# Shaping a nanobody against an Ammoniphilus GAF domain

An arginine on a β-strand marks this site on a GAF domain-containing protein from Ammoniphilus, its charged side chain lying among hydrophobic neighbors. The binder is a 124-residue nanobody, numbered sequentially along its chain. Every structure and effect described here comes from computational prediction, not measurement.

Target: MSMAADIVTLELIAAVHQVTEVDQTTYDHLVHRLQNQVAHFDWVGIYLLDSLNEYDLKASSGDQMPESIARKAILQVPITSSCEEVLGRITVTSKTAIAFDESDYTSLEALAYEIGKKVEQSLKNHQ

Starting nanobody: QVQLVESGGGSVQAGGSLRLSCAASGSLLRFAAMAWFRQAPGKGREGVAVILIEKEYADAVKGRFTISQDNAKNTLYLQMNSLKPEDTAMYYCAALDYRQILGDGLDPTQYDYWGQGTQVTVSS

Here is the predicted structure of the unmutated complex.
């Protein structure tokens, strides 16, 4: 059964709020729920920037990132700090061209915003 | 307010190499994709190379061109080796805000910001 992205992301935002820091278990939960419950989300990945400003894949919904021949559309949203600095990104792919709509984008953006607050807070706590 | 400025173009004999640079006015991390495009006289603008999830290349340049970026210097590069007369074109740097990307990112109509271009001329 496919669910709308806004419904799924509202549930995931609540889950992010329940943790002090977003740990690996939480990242894995986010990507698997998005992929499993939104039919056109064929692969989901969450990346964070490392100390060299390179994207590190923190979690993905499958063992393999789709090769370009196997995907038709990509939706990306940035994970940002309170100062709008990029901390990471959420990437979603679909094998269906013209797969994503504005609701998909705004839902992922809202989730990325909440992740960003927790990531920023975690960085402050470990200084 | 996004500014992209290409450099490194010039004339070179076939088999030669050039390295193009694209300086951005701000952080490259704000973009979902960055790419190089080219336009030969009388032709449409065509994709050359893009960085999005991974690096993607047009078939005509695979194995010869390498796209890369230096996020600390806010600069995108195109290393062009084994140049052919067919590579003669105006080369453009382009960037795409975060949103849906269709296909492999080599379609110029998807890109929001463009530089003014740098000429590459390859003589036989």
């Amino acid at each position: 059964m496919s669910m709308a992205a806004d419904i799924v992301t509202l549930e995931l935002i609540a889950a992010v709020h329940q943790v002090t820091e977003v740990d690996q278990t939480t990242y894995d939960h986010l990507v698997h729920r998005l992929q499993n419950q939104v039919a056109h989300f064929d692969w989901v990945g969450i990346y964070l920037l490392d100390s060299l400003n390179e994207y590190d894949l923190k979690a993905s919904s499958g063992d393999q990132m789709p090769e370009s021949i196997a995907r038709k559309a990509i939706l990306q949203v940035p994970i940002t700090s309170s100062c709008e600095e990029v901390l990471g990104r959420i990437t979603v792919t679909s094998k269906t061209a013209i797969a994503f709509d504005e609701s998909d984008y705004t839902s992922l953006e809202a989730l990325a915003y909440e992740i960003g607050k927790k990531v920023e807070q975690s960085l402050k706590n470990h200084q | 307010q996004v500014q992209l400025v290409e450099s490194g173009g010039g004339s070179v004999q076939a088999g030669g190499s050039l390295r193009l640079s694209c300086a951005a006015s701000g952080s490259l991390l704000r973009f979902a994709a960055m790419a190089w495009f080219r336009q030969a006289p009388g032709k449409g603008r065509e994709g050359v190379a893009v960085i999005l999830i991974e690096k993607e290349y047009a078939d005509a340049v695979k194995g010869r061109f390498t796209i890369s970026q230096d996020n600390a210097k806010n600069t995108l590069y195109l290393q062009m080796n084994s140049l052919k007369p067919e590579d003669t074109a105006m080369y453009y740097c382009a960037a795409l805000d975060y949103r849906q990307i269709l296909g492999d990112g080599l379609d110029p109509t998807q890109y929001d910001y463009w530089g003014q271009g740098t000429q590459v001329t390859v003589s036989s």

The arginine is target R89. The nanobody's CDR1 and CDR2 loops bind around it, while CDR3 follows the target strand from K72 to P78. The starting design is the first running best.

## I53→M + Y98→L

I53 in CDR2 packs against target M65, I74 and T91. Y98 in CDR3 hydrogen-bonds to target Y55 and rests on Q76, V77, P78 and R89. The mutant scores below the running best. Methionine reaches more of the target, but leucine retains only P78, suggesting that the lost ring outweighs the added reach.

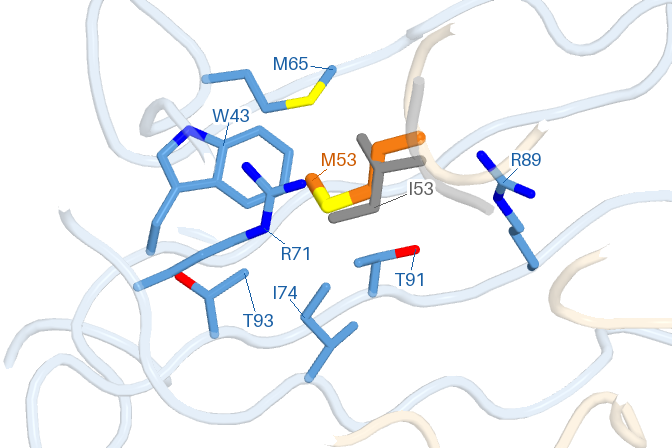
I53→M near target M65, I74 and T91, with the old side chain gray, the new one orange and target residues blue. Dashes in these pictures mark polar contacts in a single prediction; only those that persist from model to model count as bonds in the text.

## L52→Y + I53→Y

In CDR2, L52 hydrogen-bonds through its backbone to target R89, beside the hydrophobic contacts of I53. This mutant is expected to be a weaker binder. Both tyrosines pack against target R71 and I74 and hydrogen-bond to R71, so the contacts alone do not explain the decline.

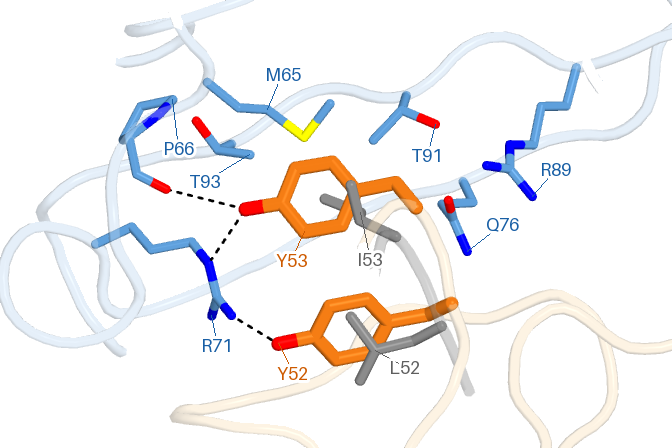
L52→Y + I53→Y with target M65, P66, R71 and R89.

## I53→R + L102→V

I53 occupies its hydrophobic patch, and L102 in CDR3 leans on target A73 and I98. The pair is computed to be highly unfavorable, and no reliable binding arrangement emerges. A positive charge near target R71 and R89 is a plausible cause, though valine may contribute.

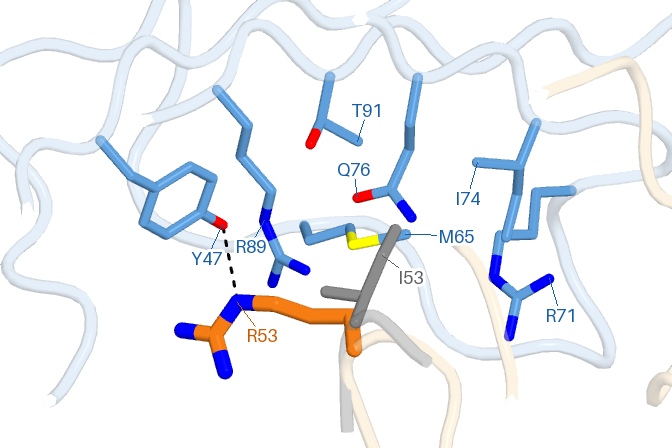
I53→R with target M65, R71, I74 and R89.

## I53→A + E54→S

Both CDR2 residues touch target M65, and I53 also covers I74 and T91. Shortening them is expected to reduce affinity. Alanine keeps only M65, serine hardly reaches it, and two nearby contacts with target R89 disappear. The smaller side chains probably leave the patch underfilled.

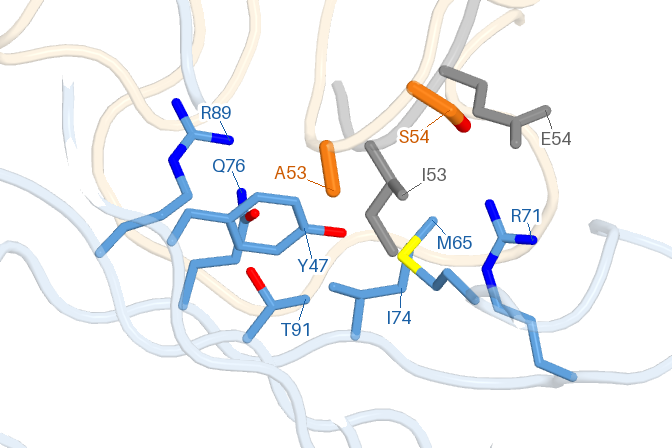
I53→A + E54→S with target M65, I74 and T91.

## E56→K + G103→N

E56 in CDR2 hydrogen-bonds to target S68 and forms a salt bridge with R71. G103 in CDR3 pairs its backbone with target K72. The mutant scores below the running best. Both hydrogen bonds survive, but lysine cannot keep the salt bridge. Although binder E54 takes it over, placing like charges together probably carries a cost.

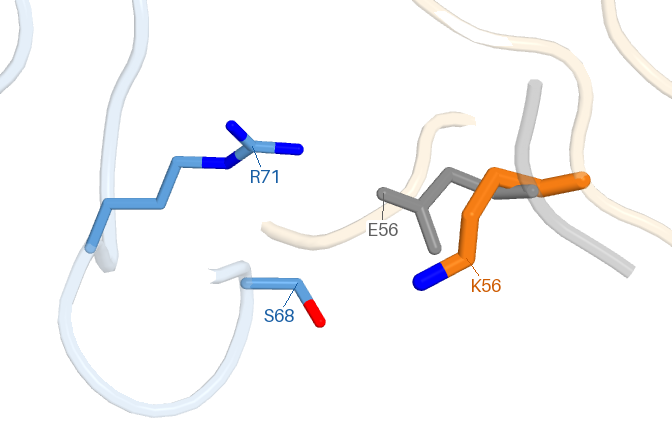
E56→K with target S68 and R71.

## L52→W + I53→K

These swaps replace the leucine whose backbone binds target R89 and the isoleucine lying on M65, I74 and T91. A much weaker binder is expected, and its placement is too uncertain to assign contacts. Tryptophan's bulk, lysine's charge near the target arginines, or both may be responsible.

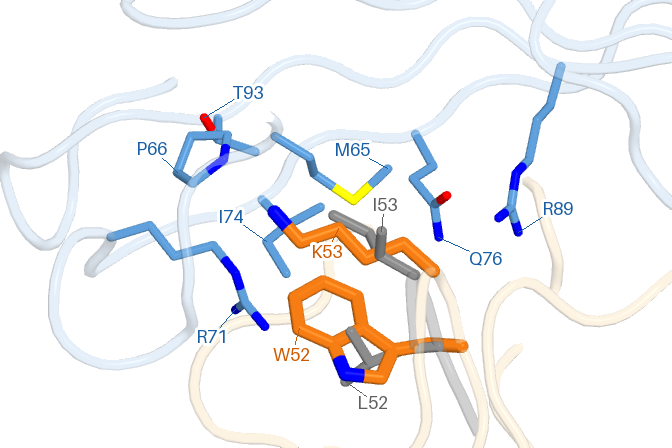
L52→W + I53→K laid onto the earlier design's pose, with target M65, R71, I74 and R89.

## Y98→H + Q110→N

Y98 covers target Q76, V77, P78 and R89, whereas Q110, also in CDR3, has no lasting target contact. The combination is computed to be unfavorable. Neither new residue holds on to the target. Histidine's smaller, more polar ring is likely a poor substitute on this surface.

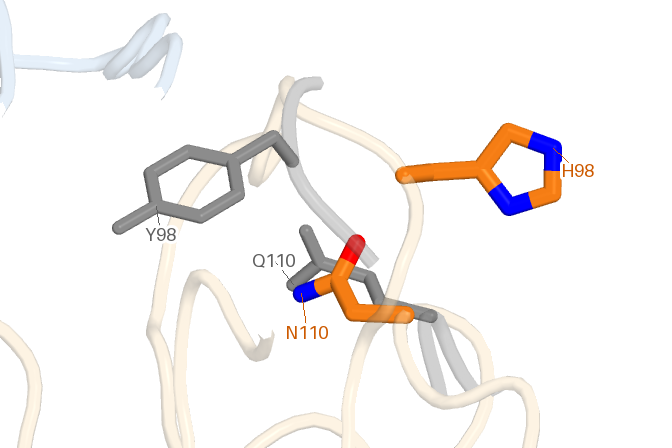
Y98→H + Q110→N, with the old binder laid onto the new pose and no target residue close enough to draw.

## Y98→F + Q100→F

The first swap removes the hydroxyl of Y98, which hydrogen-bonds to target Y55. Binder Q100 touches target A73 and F100 and hydrogen-bonds to the backbone of target A99 and F100. The mutant scores above the running best and replaces it.

F98 keeps the tyrosine's packing, while binder F100 settles against target L75, F100, D101 and Y105. The backbones of binder F31 and A32 also engage target R89. Added nonpolar burial may outweigh the lost side-chain hydrogen bonds, but neither swap can be credited alone.

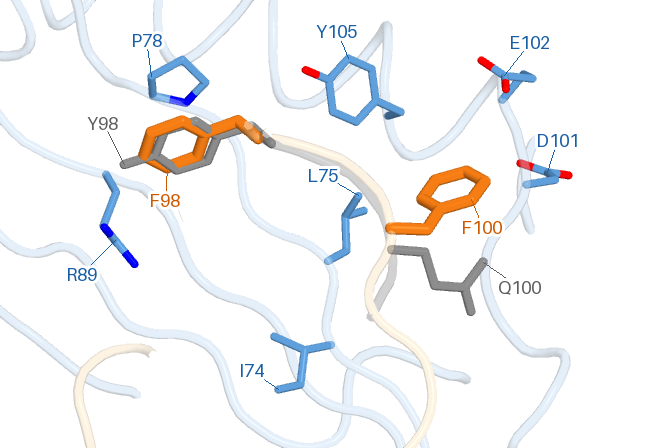
Y98→F + Q100→F with target L75, P78, R89 and Y105.

## F31→N + E54→I

F31 in CDR1 now offers its backbone to target R89, and E54 only grazes target Q64. These swaps are expected to reduce affinity sharply. Asparagine hydrogen-bonds to target Q76 and R89, and isoleucine meets M65, but binder L29 leaves target L49 and N53. Perhaps the phenylalanine helps hold CDR1 in shape.

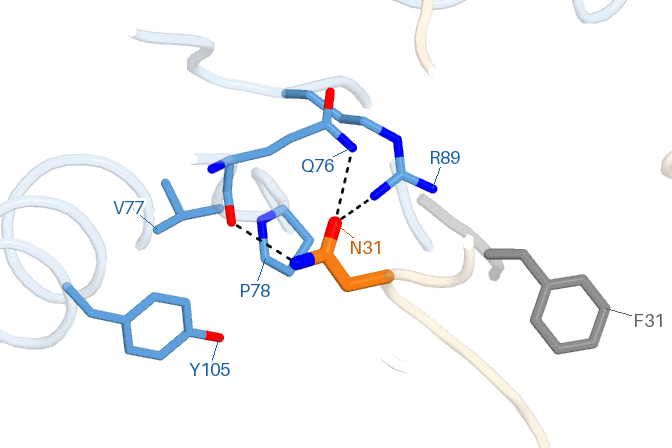
F31→N with target Q76, P78 and R89.

## E54→D + F98→I

E54 sits at the fringe of the interface, while F98 spans target Q76, V77, P78 and R89. The mutant scores far below the running best. Aspartate merely brushes target R71, isoleucine merely brushes Y105, and three backbone hydrogen bonds to R89 vanish. A branched side chain seems unable to replace the flat ring.

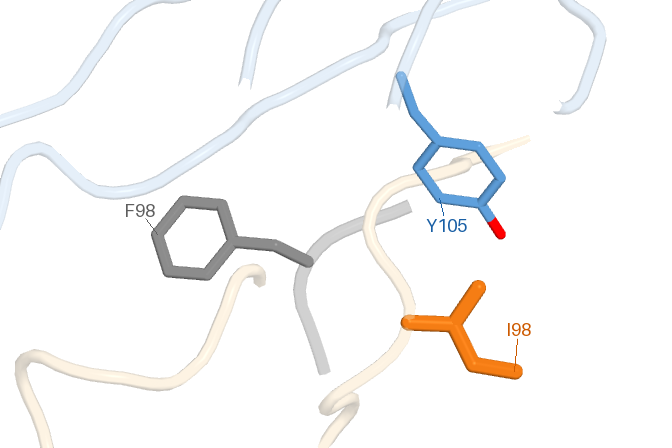
F98→I with target Y105, the old binder laid onto the new pose.

## I53→W + R99→I

In the running best, I53 lies against target Y47 and R89, and R99 in CDR3 skims target I74, L75, Q76 and Y105. This pair is computed to be strongly unfavorable. Tryptophan packs against target M65, R71 and I74, while I99 makes no stable contact. The same three bonds to target R89 break, possibly because the large ring displaces the loops.

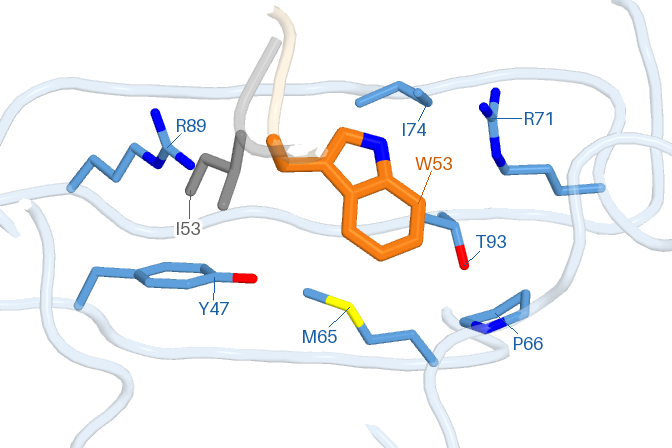
I53→W with target Y47, M65, R71, I74 and R89.

## I101→L + D104→E

In CDR3, I101 pairs backbone to backbone with target I74, and D104 lightly touches target S68 and R71. The mutant scores about level with the running best, which stays. L101 packs against target L75, F100 and D101, and E104 grazes K72. Binder L102 inherits the I74 bond while G103 loses its bond to target K72, suggesting a shifted loop whose gains and losses cancel.

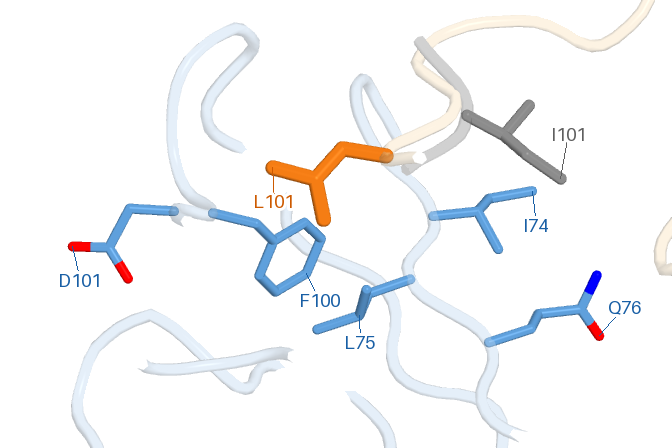
I101→L with target I74, L75, F100 and D101.

## F98→L + F100→G

The binder's two rings cover target Q76 through P78 and the patch around L75 and Y105. Without them, a weaker binder is expected. Leucine again keeps only target P78, glycine scarcely meets I74, and CDR3 loses its backbone bonds to I74 and K72. The rings may help hold the loop against the strand.

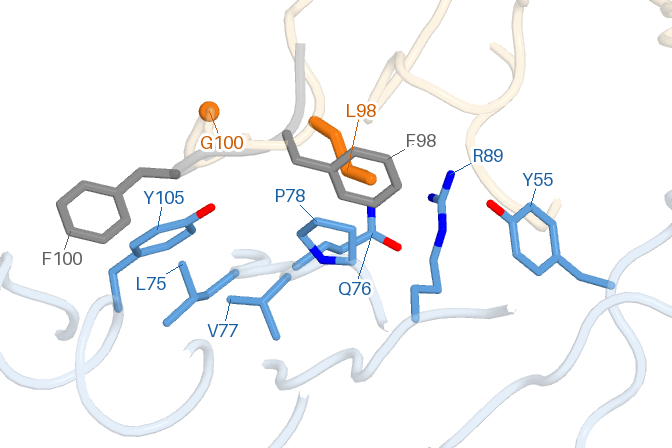
F98→L + F100→G with target L75, Q76, P78 and Y105.

## R99→M + G103→Y

R99 makes only glancing contacts, whereas the backbone of G103 hydrogen-bonds to target R71 and K72. The swaps are expected to reduce affinity greatly. Methionine remains peripheral, and tyrosine trades those bonds for packing on K72. Binder F100 also leaves target L75, hinting that the bulky ring disturbs CDR3.

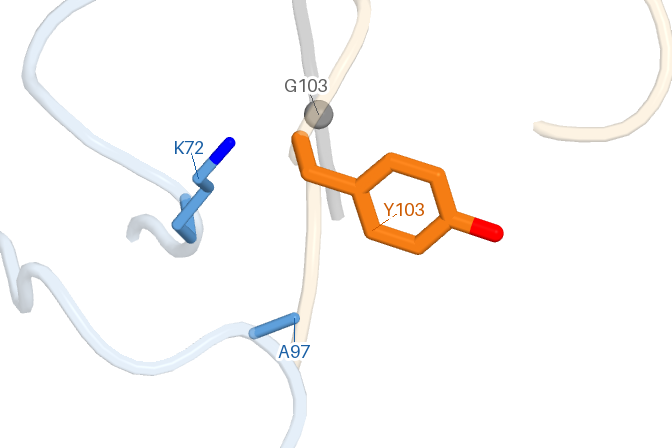
G103→Y with target K72 and A97.

## I53→Y + G103→Y

I53 contacts target Y47 and R89, and G103 ties CDR3 to target R71 and K72. The mutant scores far below the running best. The binder shifts, with Y53 on target M65 and I74 and Y103 on A73, A97 and I98. Three backbone bonds to target R89 are lost, so the original arrangement probably cannot accommodate both rings.

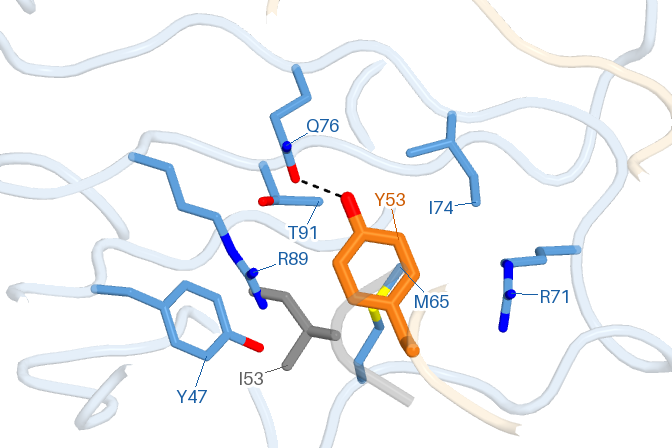
I53→Y with target Y47, M65, I74 and R89.

## A32→Q + L102→D

A32 in CDR1 binds target R89 through its backbone, and L102 now only skirts target K72, A73 and A97. The pair is expected to enhance affinity and becomes the running best. Q32 hydrogen-bonds to target Q76, while D102 packs against target I98 and hydrogen-bonds to its backbone. Binder I53 returns to target M65, I74 and T91. The new polar bonds plausibly repay the lost R89 contacts, though the swaps' separate shares are unknown.

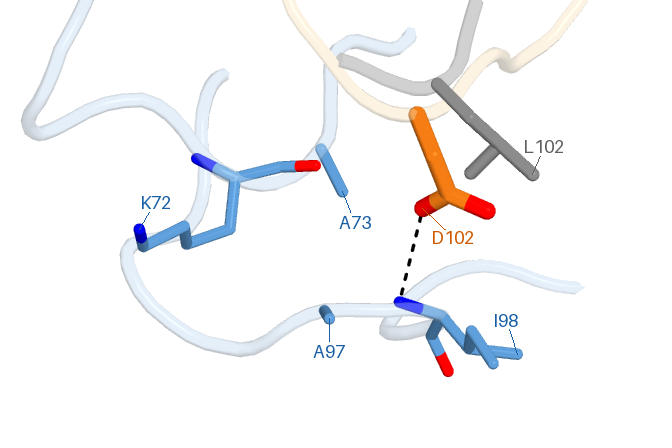
L102→D with target K72, A73, A97 and I98.

## The resulting design

The best design overall carries A32→Q + Y98→F + Q100→F + L102→D. It scores far above the start, and its interface is predicted with confidence.

Final nanobody: QVQLVESGGGSVQAGGSLRLSCAASGSLLRFQAMAWFRQAPGKGREGVAVILIEKEYADAVKGRFTISQDNAKNTLYLQMNSLKPEDTAMYYCAALDFRFIDGDGLDPTQYDYWGQGTQVTVSS

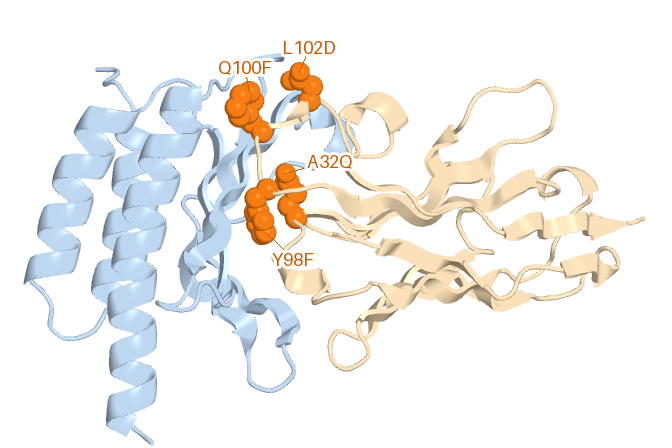
The final complex, with the target pale blue, the binder pale orange and side chains that differ from the start as orange spheres.

## What this target wants

The predictions favor a CDR3 whose backbone pairs with target K72, I74 and Q76 through binder positions 103, 101 and 99. They favor phenylalanine at binder 98, over target Q76 through P78, and at binder 100, against target L75 and Y105.

Isoleucine at binder 53 suits the patch of target M65, I74 and T91, with leucines at binder 29 and 52 supplying further packing. Around these contacts, the predictions favor acids at binder 54 and 56 facing target R71, glutamine at 32 for target Q76, and aspartate at 102 for the backbone of target I98.

Because the swaps come in pairs, the cautions are inferences. The predictions disfavor positive charge at binder 53 or 56, shrinking or enlarging I53, bulky rings at 52 or 103, and giving up the six-membered rings at 31 or 98.